Mutating a minibinder against a Knr4/Smi1-like protein

The starting design is a helical minibinder of 70 residues, and its target is a Knr4/Smi1-like domain-containing protein from Pseudomonadota. All structures and effects on binding described here are computed, and none has been tested by experiment.

Target sequence: MTRTPTIGTTVAEIEAAEASLGRALPHSFATWLLLNNGRSLGGLSVFPVFDARNPRKTWNSIVRHYSEGWRAWRDNFDHTDADFSNLLPFAEFGTGDYYCFDYDRTGASCEPAVVLWSHETGETTPVSDSFTAFLSMQDGMEGSGK

Starting binder: SGAERAAIEAVLDASPGLKELTEIQEMELADQALRLYERRTGMNIAKASSRFINEFLDEFFDVLEEYKRR

The predicted pose of the binder on its target:
Amino acid sequence: MTRTPTIGTTVAEIEAAEASLGRALPHSFATWLLLNNGRSLGGLSVFPVFDARNPRKTWNSIVRHYSEGWRAWRDNFDHTDADFSNLLPFAEFGTGDYYCFDYDRTGASCEPAVVLWSHETGETTPVSDSFTAFLSMQDGMEGSGK
Amino acid sequence: SGAERAAIEAVLDASPGLKELTEIQEMELADQALRLYERRTGMNIAKASSRFINEFLDEFFDVLEEYKRR
């Protein structure tokens, strides 16, 4: 009856988003998008890559957030020397704060760490070593272990 | 809200051939409605939450379907 929103995408759409962003998505995030593009995690909006097979559900994409939404928040710091070029926002709760991949911070995962960027200060707070670790914190996948 | 619907209707009233639009073209009209709403209300749409944007789009498509039935 009611069709589930688009979940998943293709390598081609991921590559198009990467081209628009000018950098590769973390491998674990790109792999997750193949089956989960458009999926939220509870109240957390995880940004999709645009996918023309469901433009309605993927229009507000990671590329749009980077180029418009988060840029509008970053502009509050134009009078400072703050540099946010290492960050790529990928999720938010709507507060103005963004979960970001930090391309200047890689740990044992060899992928960007996840940080929380504050719209109030422009500073980041460490969250997890990778997107995979971030998912483990956010979802109850496989349930019982915390 | 009434202001959201008013912006949507203004864009749809000005747009011929609604039944012939592709989904991409429908999204382009939705974006125009968001921009019109921003101009009329002063809301900064670029800073709007994903929830607000998704709710606006839901309203847009509800109204678009009403227009297509006319």
């Amino acid at each position: 009856m009611t069709r589930t929103p688009t979940i998943g995408t293709t390598v081609a759409e991921i590559e198009a988003a990467e081209a628009s962003l000018g950098r590769a998505l973390p491998h674990s995030f790109a792999t997750w998008l193949l089956l989960n593009n458009g999926r939220s995690l509870g109240g957390l909006s995880v940004f999709p890559v645009f996918d023309a097979r469901n433009p309605r559900k993927t229009w507000n994409s990671i590329v749009r957030h980077y180029s418009e939404g988060w840029r509008a928040w970053r502009d509050n710091f134009d009078h400072t020397d703050a540099d946010f070029s290492n960050l790529l926002p990928f999720a938010e709760f709507g507060t103005g704060d963004y979960y970001c991949f930090d391309y200047d911070r890689t740990g044992a995962s060899c992928e960007p760490a996840v940080v929380l960027w504050s719209h109030e200060t422009g500073e980041t707070t460490p969250v997890s070593d990778s997107f995979t670790a971030f998912l483990s914190m956010q979802d109850g996948m496989e349930g019982s272990g915390k | 809200s009434g202001a959201e619907r008013a912006a949507i209707e203004a864009v749809l009233d000005a747009s011929p051939g609604l039944k012939e639009l592709t989904e991409i073209q429908e999204m382009e009209l939705a974006d125009q409605a968001l921009r019109l709403y921003e101009r009329r209300t002063g809301m900064n749409i670029a800073k709007a939450s994903s929830r607000f944007i998704n709710e606006f789009l839901d309203e847009f498509f509800d109204v678009l379907e009403e227009y297509k039935r006319r």

The binder sits on the target through its second and third helices and the loop between them. From helix 2, Glu23, Ile24 and Met27 cover a patch formed by the target's Phe50, Pro55, Arg56 and Trp59, while Arg35 pairs with target Glu68 and lies near the like-charged target Arg64. In the loop, Lys47 rests on target Ala72 and Trp73, and Ser49 on target Gly94. From helix 3, Ser50 hydrogen-bonds to target His65 and Glu92, Ile53 meets target Asn60, and Asp58 and Phe61 both engage target Arg56. This design is the current lead until a variant beats it.

1. S1G removes the side chain of the binder's N-terminal serine, which makes no lasting contact with the target. The predicted effect on binding is neutral. Gly1 stays clear of the target too, so there is probably little here to gain or lose, and the lead keeps its serine.

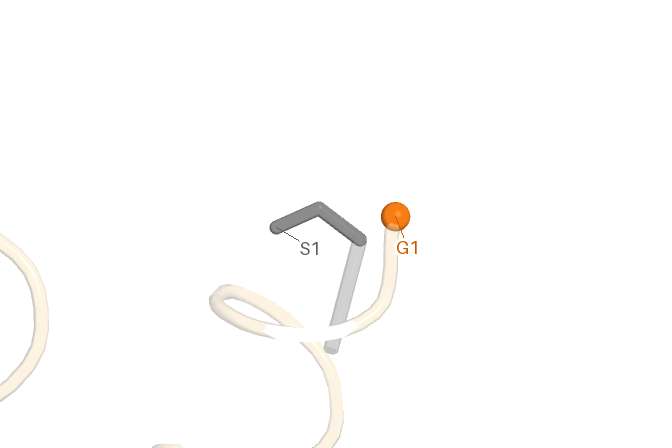
S1G, with no target residue near enough to draw; close-ups show the old side chain in gray, the new one in orange and target residues in blue. Dashes in these pictures mark polar contacts in a single prediction; the text counts only contacts that most of the models share.

2. D62E lengthens an acidic side chain on binder helix 3 that has no steady partner on the target. The variant's modeled grip is about as tight as before. Glu62 carries the same charge and finds no partner either, so the extra methylene appears to do nothing for the interface. Asp62 stays.

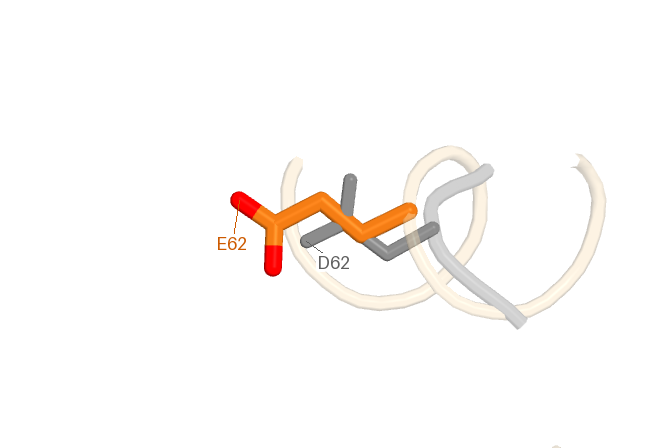
D62E, with no target residue close enough to be shown.

3. M27N puts a short amide on binder helix 2, where methionine lies against target Pro55, Arg56 and Trp59. With this mutation in the lead, predicted binding declines. The complex can no longer be modeled with confidence, so Asn27 has no contacts to interpret. Presumably it lacks the long, flexible, nonpolar chain that lets methionine span the patch. Met27 is retained.

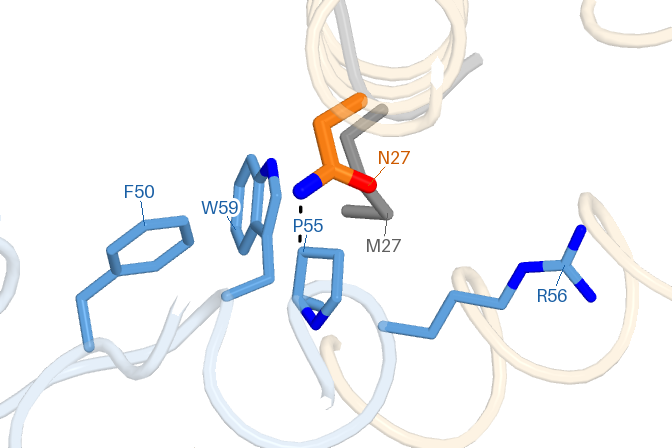
M27N beside target Phe50, Pro55, Arg56 and Trp59.

4. E23I replaces the helix 2 glutamate that leans on target Pro55 with a branched hydrophobic residue. In the prediction, binding worsens, and no dependable placement of the binder emerges. Isoleucine might seem a natural neighbor for proline, but this position may prefer glutamate's slender stem and charged tip. Without a reliable structure that remains a guess. Glu23 stays.

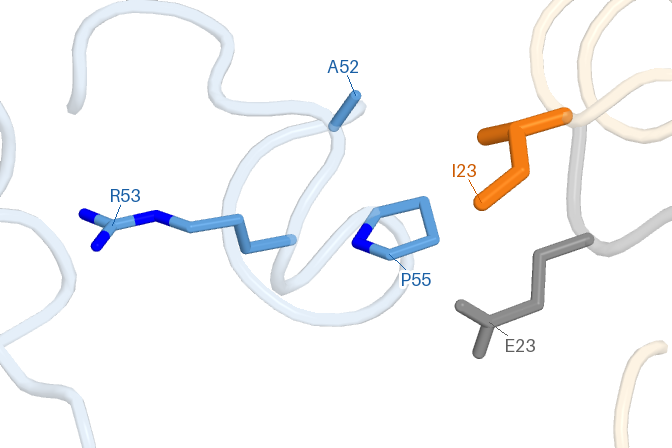
E23I near target Ala52, Arg53 and Pro55.

5. S50L changes the serine at the start of binder helix 3, which hydrogen-bonds to target His65 and Glu92, with a backbone bond to Glu92 as well. The computed verdict is unfavorable, and the binder's position becomes uncertain. Leucine's side chain cannot form hydrogen bonds, so it probably leaves these polar target groups covered but unsatisfied. The lead keeps Ser50.

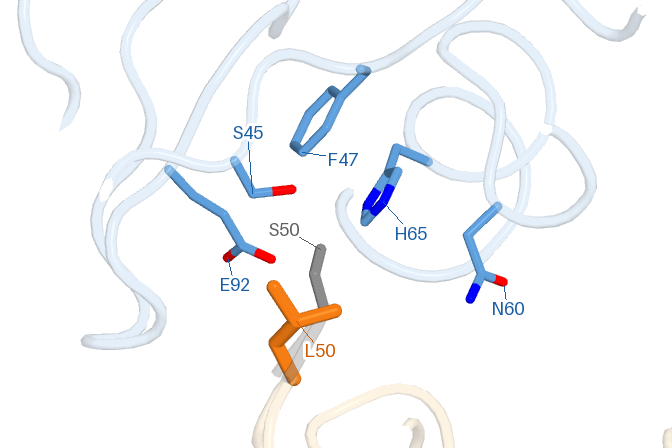
S50L among target Ser45, Phe47, Asn60, His65 and Glu92.

6. K47W brings a large aromatic ring into the binder's loop, where lysine rests on target Ala72 and Trp73. The variant is predicted to match the current lead. Trp47 keeps those contacts and spreads onto target Gly69 and Asn76, but binder Ser50 loses its hydrogen bond to target His65. The wider footprint and the lost bond may offset each other, and the mutation is not adopted.

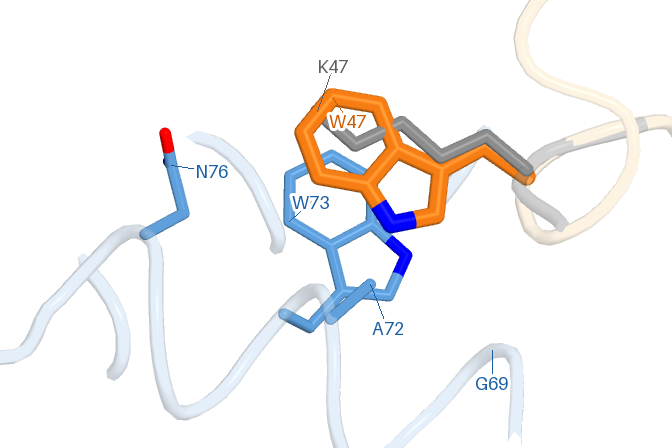
K47W against target Gly69, Ala72, Trp73 and Asn76.

7. S50N exchanges the binder hydroxyl that bonds to target His65 and Glu92 for an amide. The outlook for binding is likely neutral in the model. Asn50 hydrogen-bonds to target Ser45, Asn60 and His65, nestles against Ser45 and holds on to Glu92 through the backbone alone. Taken with the leucine result, this suggests that the site wants a small polar group, with some freedom in its partners. Ser50 remains.

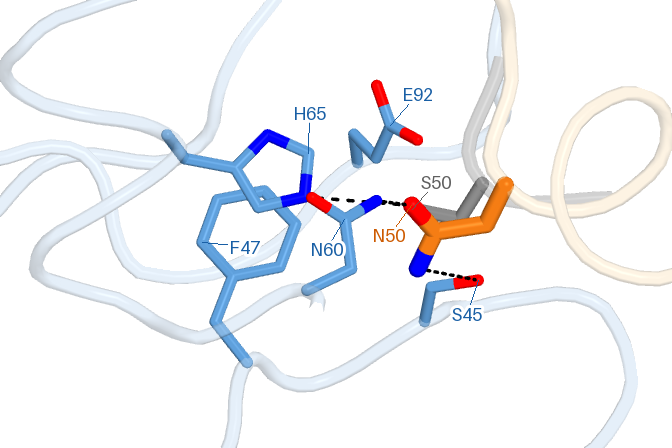
S50N with target Ser45, Phe47, Asn60, His65 and Glu92 around it.

8. E28D shortens a glutamate on binder helix 2 that has no consistent contact with the target. The predicted grip is neither tighter nor looser to any clear degree. Asp28 does not engage the target either, which is probably why its length matters so little in this design. Glu28 stays.

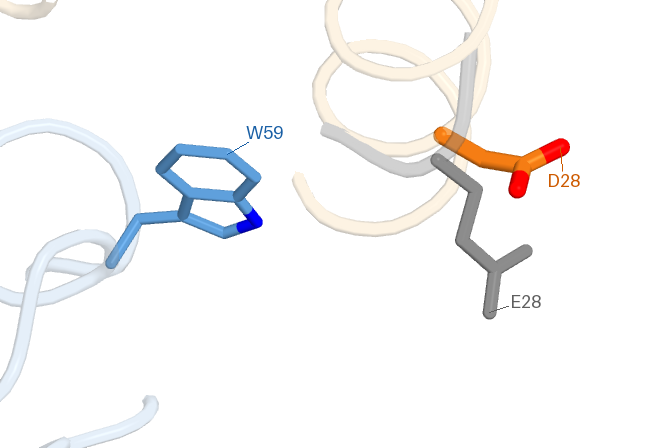
E28D in the neighborhood of target Trp59.

9. D58Q neutralizes the helix 3 aspartate that forms a salt bridge with target Arg56. When it enters the lead, computed binding holds steady. Gln58 makes no persistent contact, so the bridge disappears at no evident cost. An ion pair near solvent often gains little more than it pays in shed water, which may be the case here. Asp58 is kept.

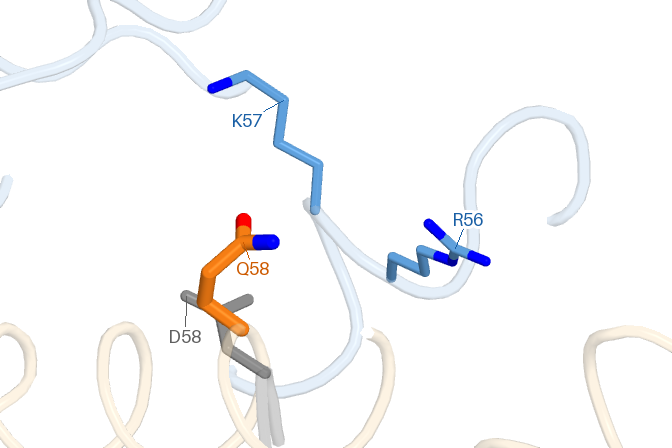
D58Q near target Arg56 and Lys57.

10. L57Y places a phenol ring on binder helix 3, where leucine only grazes target Arg56. Predicted binding improves greatly. Tyr57 settles against target Trp59, and helix 2 joins in: binder Ile24 and Glu28 now touch that tryptophan, and binder Asp31 hydrogen-bonds to it. The salt bridge from binder Arg35 to target Glu68 is lost. The likely explanation is that the larger ring completes an enclosure around the indole, giving both helices a shared anchor that outweighs the ion pair. L57Y becomes the current lead.

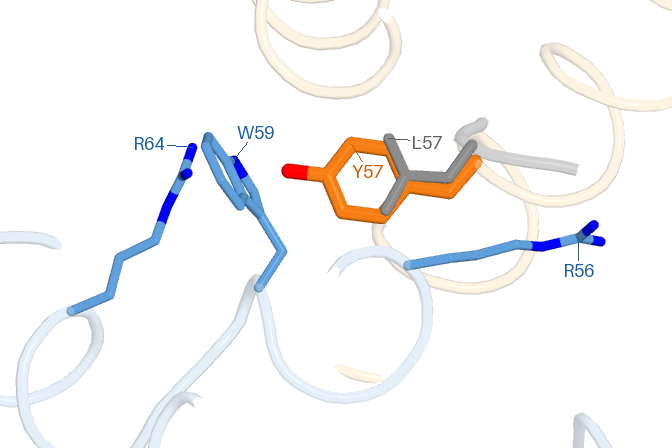
L57Y beside target Arg56, Trp59 and Arg64.

11. E55D trims a helix 3 glutamate that makes no regular contact with the target. Against the new lead, the computed verdict is neutral. Asp55 is likewise unengaged, and with the charge preserved the target presumably notices little difference. The lead continues with Glu55.

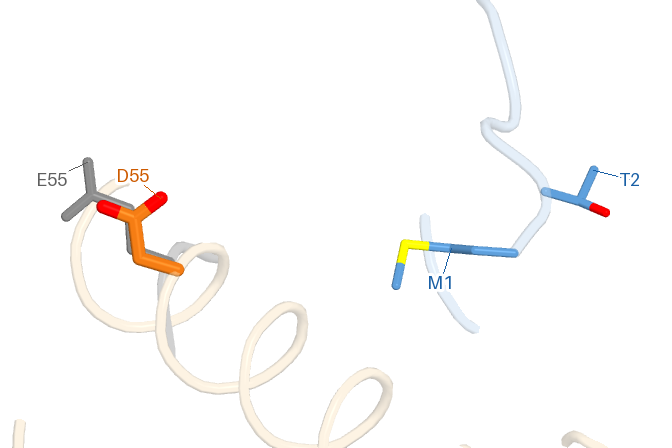
E55D with target Met1 and Thr2.

12. K47E reverses the charge of the binder's loop lysine, which in the current lead lies on target Ala72 and Trp73 and hydrogen-bonds to target Asn76. The variant is predicted to underperform the lead. Glu47 keeps only the contact with Trp73. Lysine and tryptophan both offer reach and a sizeable nonpolar surface, so the shorter glutamate probably covers this spot too poorly, and its negative charge may also sit badly by an indole face. Lys47 stays.

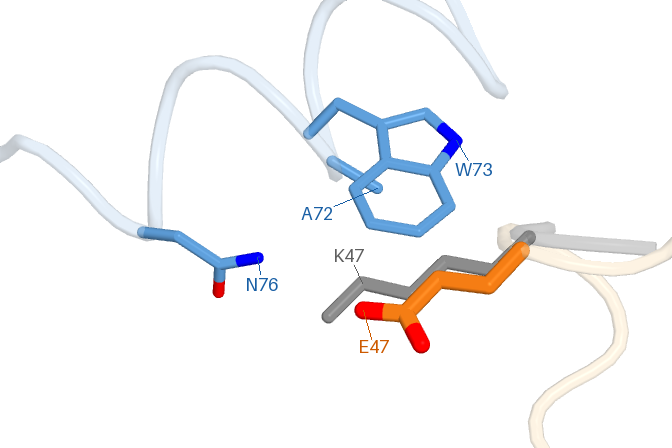
K47E next to target Ala72, Trp73 and Asn76.

13. F61L swaps the helix 3 ring that lies against target Arg56 for a smaller aliphatic side chain. The modeled outlook is positive. Leu61 still touches Arg56, which now also packs against binder Glu23 and forms a salt bridge with binder Glu26, while its bridge to binder Asp58 goes. Binder Tyr57 gains a hydrogen bond to target Arg64. Removing bulk plausibly lets Arg56 settle toward helix 2. The current lead now carries L57Y+F61L.

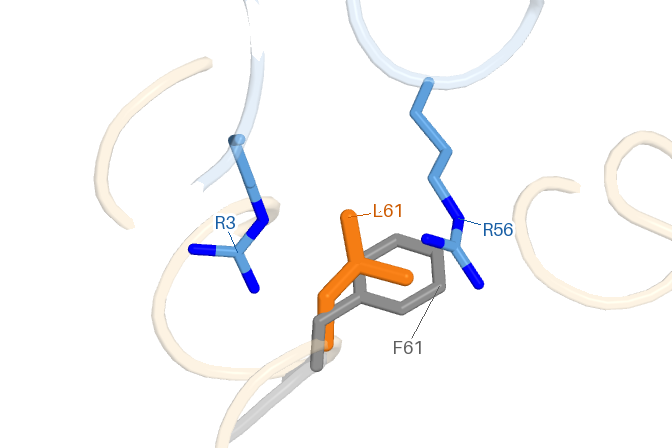
F61L with target Arg3 and Arg56.

14. M27I keeps binder position 27 hydrophobic but changes the shape of the side chain that spans target Pro55, Arg56 and Trp59. The predicted grip is much looser. Ile27 reaches only Trp59. Binder Glu23 and Glu26 also lose hold of target Arg56, and binder Tyr57 loses its bond to target Arg64. A shorter, beta-branched residue apparently cannot stand in for methionine, whose reach seems to support the neighboring contacts too. Met27 stays.

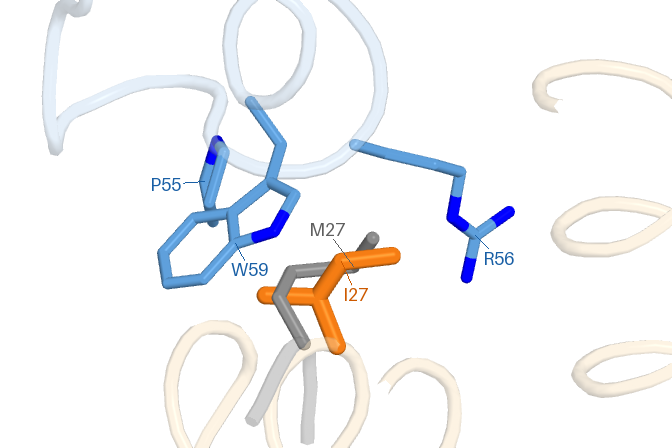
M27I facing target Pro55, Arg56 and Trp59.

15. I24M unbranches the helix 2 residue that contacts target Phe50, Pro55 and Trp59. With it in the lead, computed binding declines. Met24 keeps Phe50 and Pro55 but lets go of Trp59, and a new hydrogen bond from binder Arg51 to the backbone of target Gly43 does not make up the difference. Isoleucine's compact shape probably fits better against the tryptophan, so Ile24 is kept.

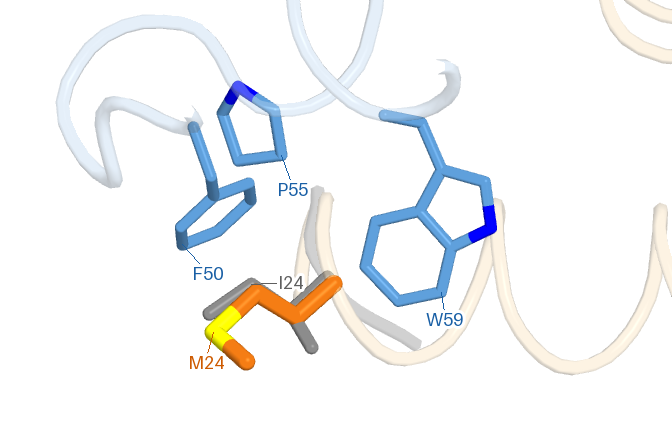
I24M by target Phe50, Pro55 and Trp59.

16. M27A cuts the binder methionine lying across target Pro55, Arg56 and Trp59 back to a methyl group. Predicted binding worsens sharply, and the model offers no trustworthy arrangement of the complex. Alanine suits a helix well, so the loss more likely comes from the gap left in the interface than from damage to the helix. The lead retains Met27.

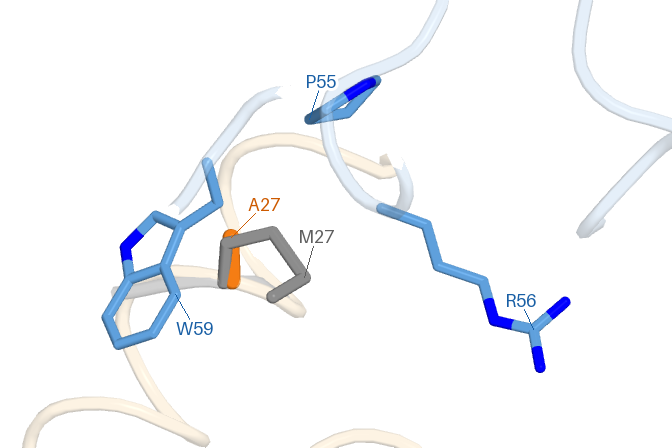
M27A opposite target Pro55, Arg56 and Trp59.

17. E23Y puts an aromatic ring in place of the binder glutamate that now touches both target Pro55 and Arg56. The computed verdict is unfavorable. Tyr23 touches the same residues, so the contacts do not explain the drop. Both isoleucine and tyrosine remove a negative charge near target Arg56, which is one possible cause. Glu23 remains.

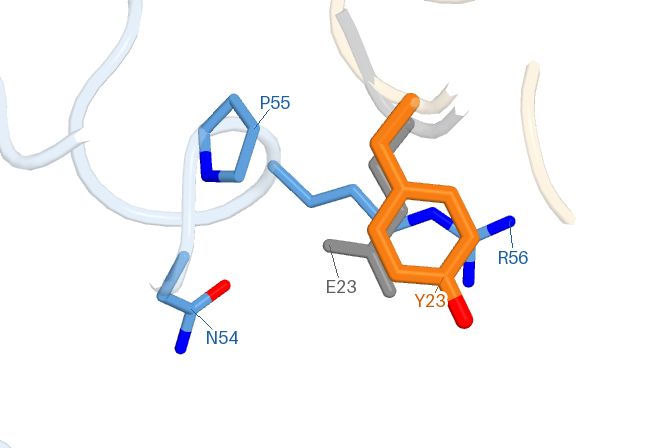
E23Y alongside target Asn54, Pro55 and Arg56.

18. M27R substitutes a long, positively charged side chain for the binder methionine on target Pro55, Arg56 and Trp59. The variant is predicted to fall far short of the current lead, and its docking is too uncertain to read. Arginine has the length, but it would bring a charge into a largely nonpolar patch and next to the target's own Arg56, which is probably costly. Met27 is kept.

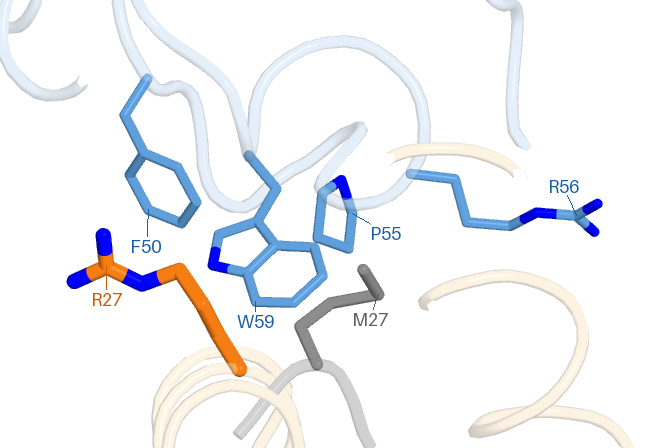
M27R near target Phe50, Pro55, Arg56 and Trp59.

The best design overall is L57Y+F61L, which has a confidently modeled interface and is predicted to bind far better than the starting design.

Final binder: SGAERAAIEAVLDASPGLKELTEIQEMELADQALRLYERRTGMNIAKASSRFINEFYDEFLDVLEEYKRR

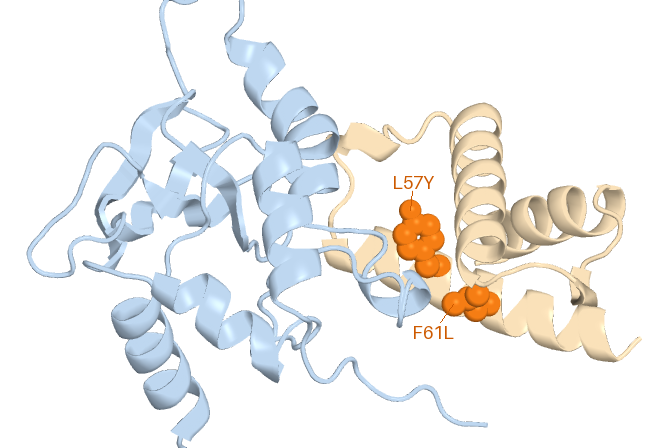
The final complex, with the target in pale blue, the binder in pale orange and the side chains that differ from the start as orange spheres.

The predictions favor a binder that closes around the target's Trp59 and the nearby Pro55 and Arg56. On the binder, that means an aromatic tyrosine at 57, a compact isoleucine at 24 and a long, unbranched, nonpolar methionine at 27, where shorter, branched, polar and charged replacements all fare worse. Leucine is preferred to phenylalanine at 61, and glutamate to isoleucine or tyrosine at 23. In the final model, acidic residues meet the target's arginines: binder Glu26 and Glu65 pair with Arg56, though binder Lys68 puts a like charge nearby, and binder Asp31 pairs with Arg64 while bonding to Trp59. None of these acids is tested on its own.

At the other end of the interface, the models favor a small hydrogen-bonding residue at binder position 50, serine or asparagine, facing target His65 and Glu92. At 47 they favor a side chain that covers target Ala72 and Trp73, as lysine and tryptophan do. Leucine at 50 and glutamate at 47 are best avoided. Mild changes at binder positions 1, 28, 55 and 62, made where the residue has no steady contact, bring no predicted gain, and the Asp58 salt bridge appears dispensable. What this target seems to reward most is a close fit around Trp59 and Arg56.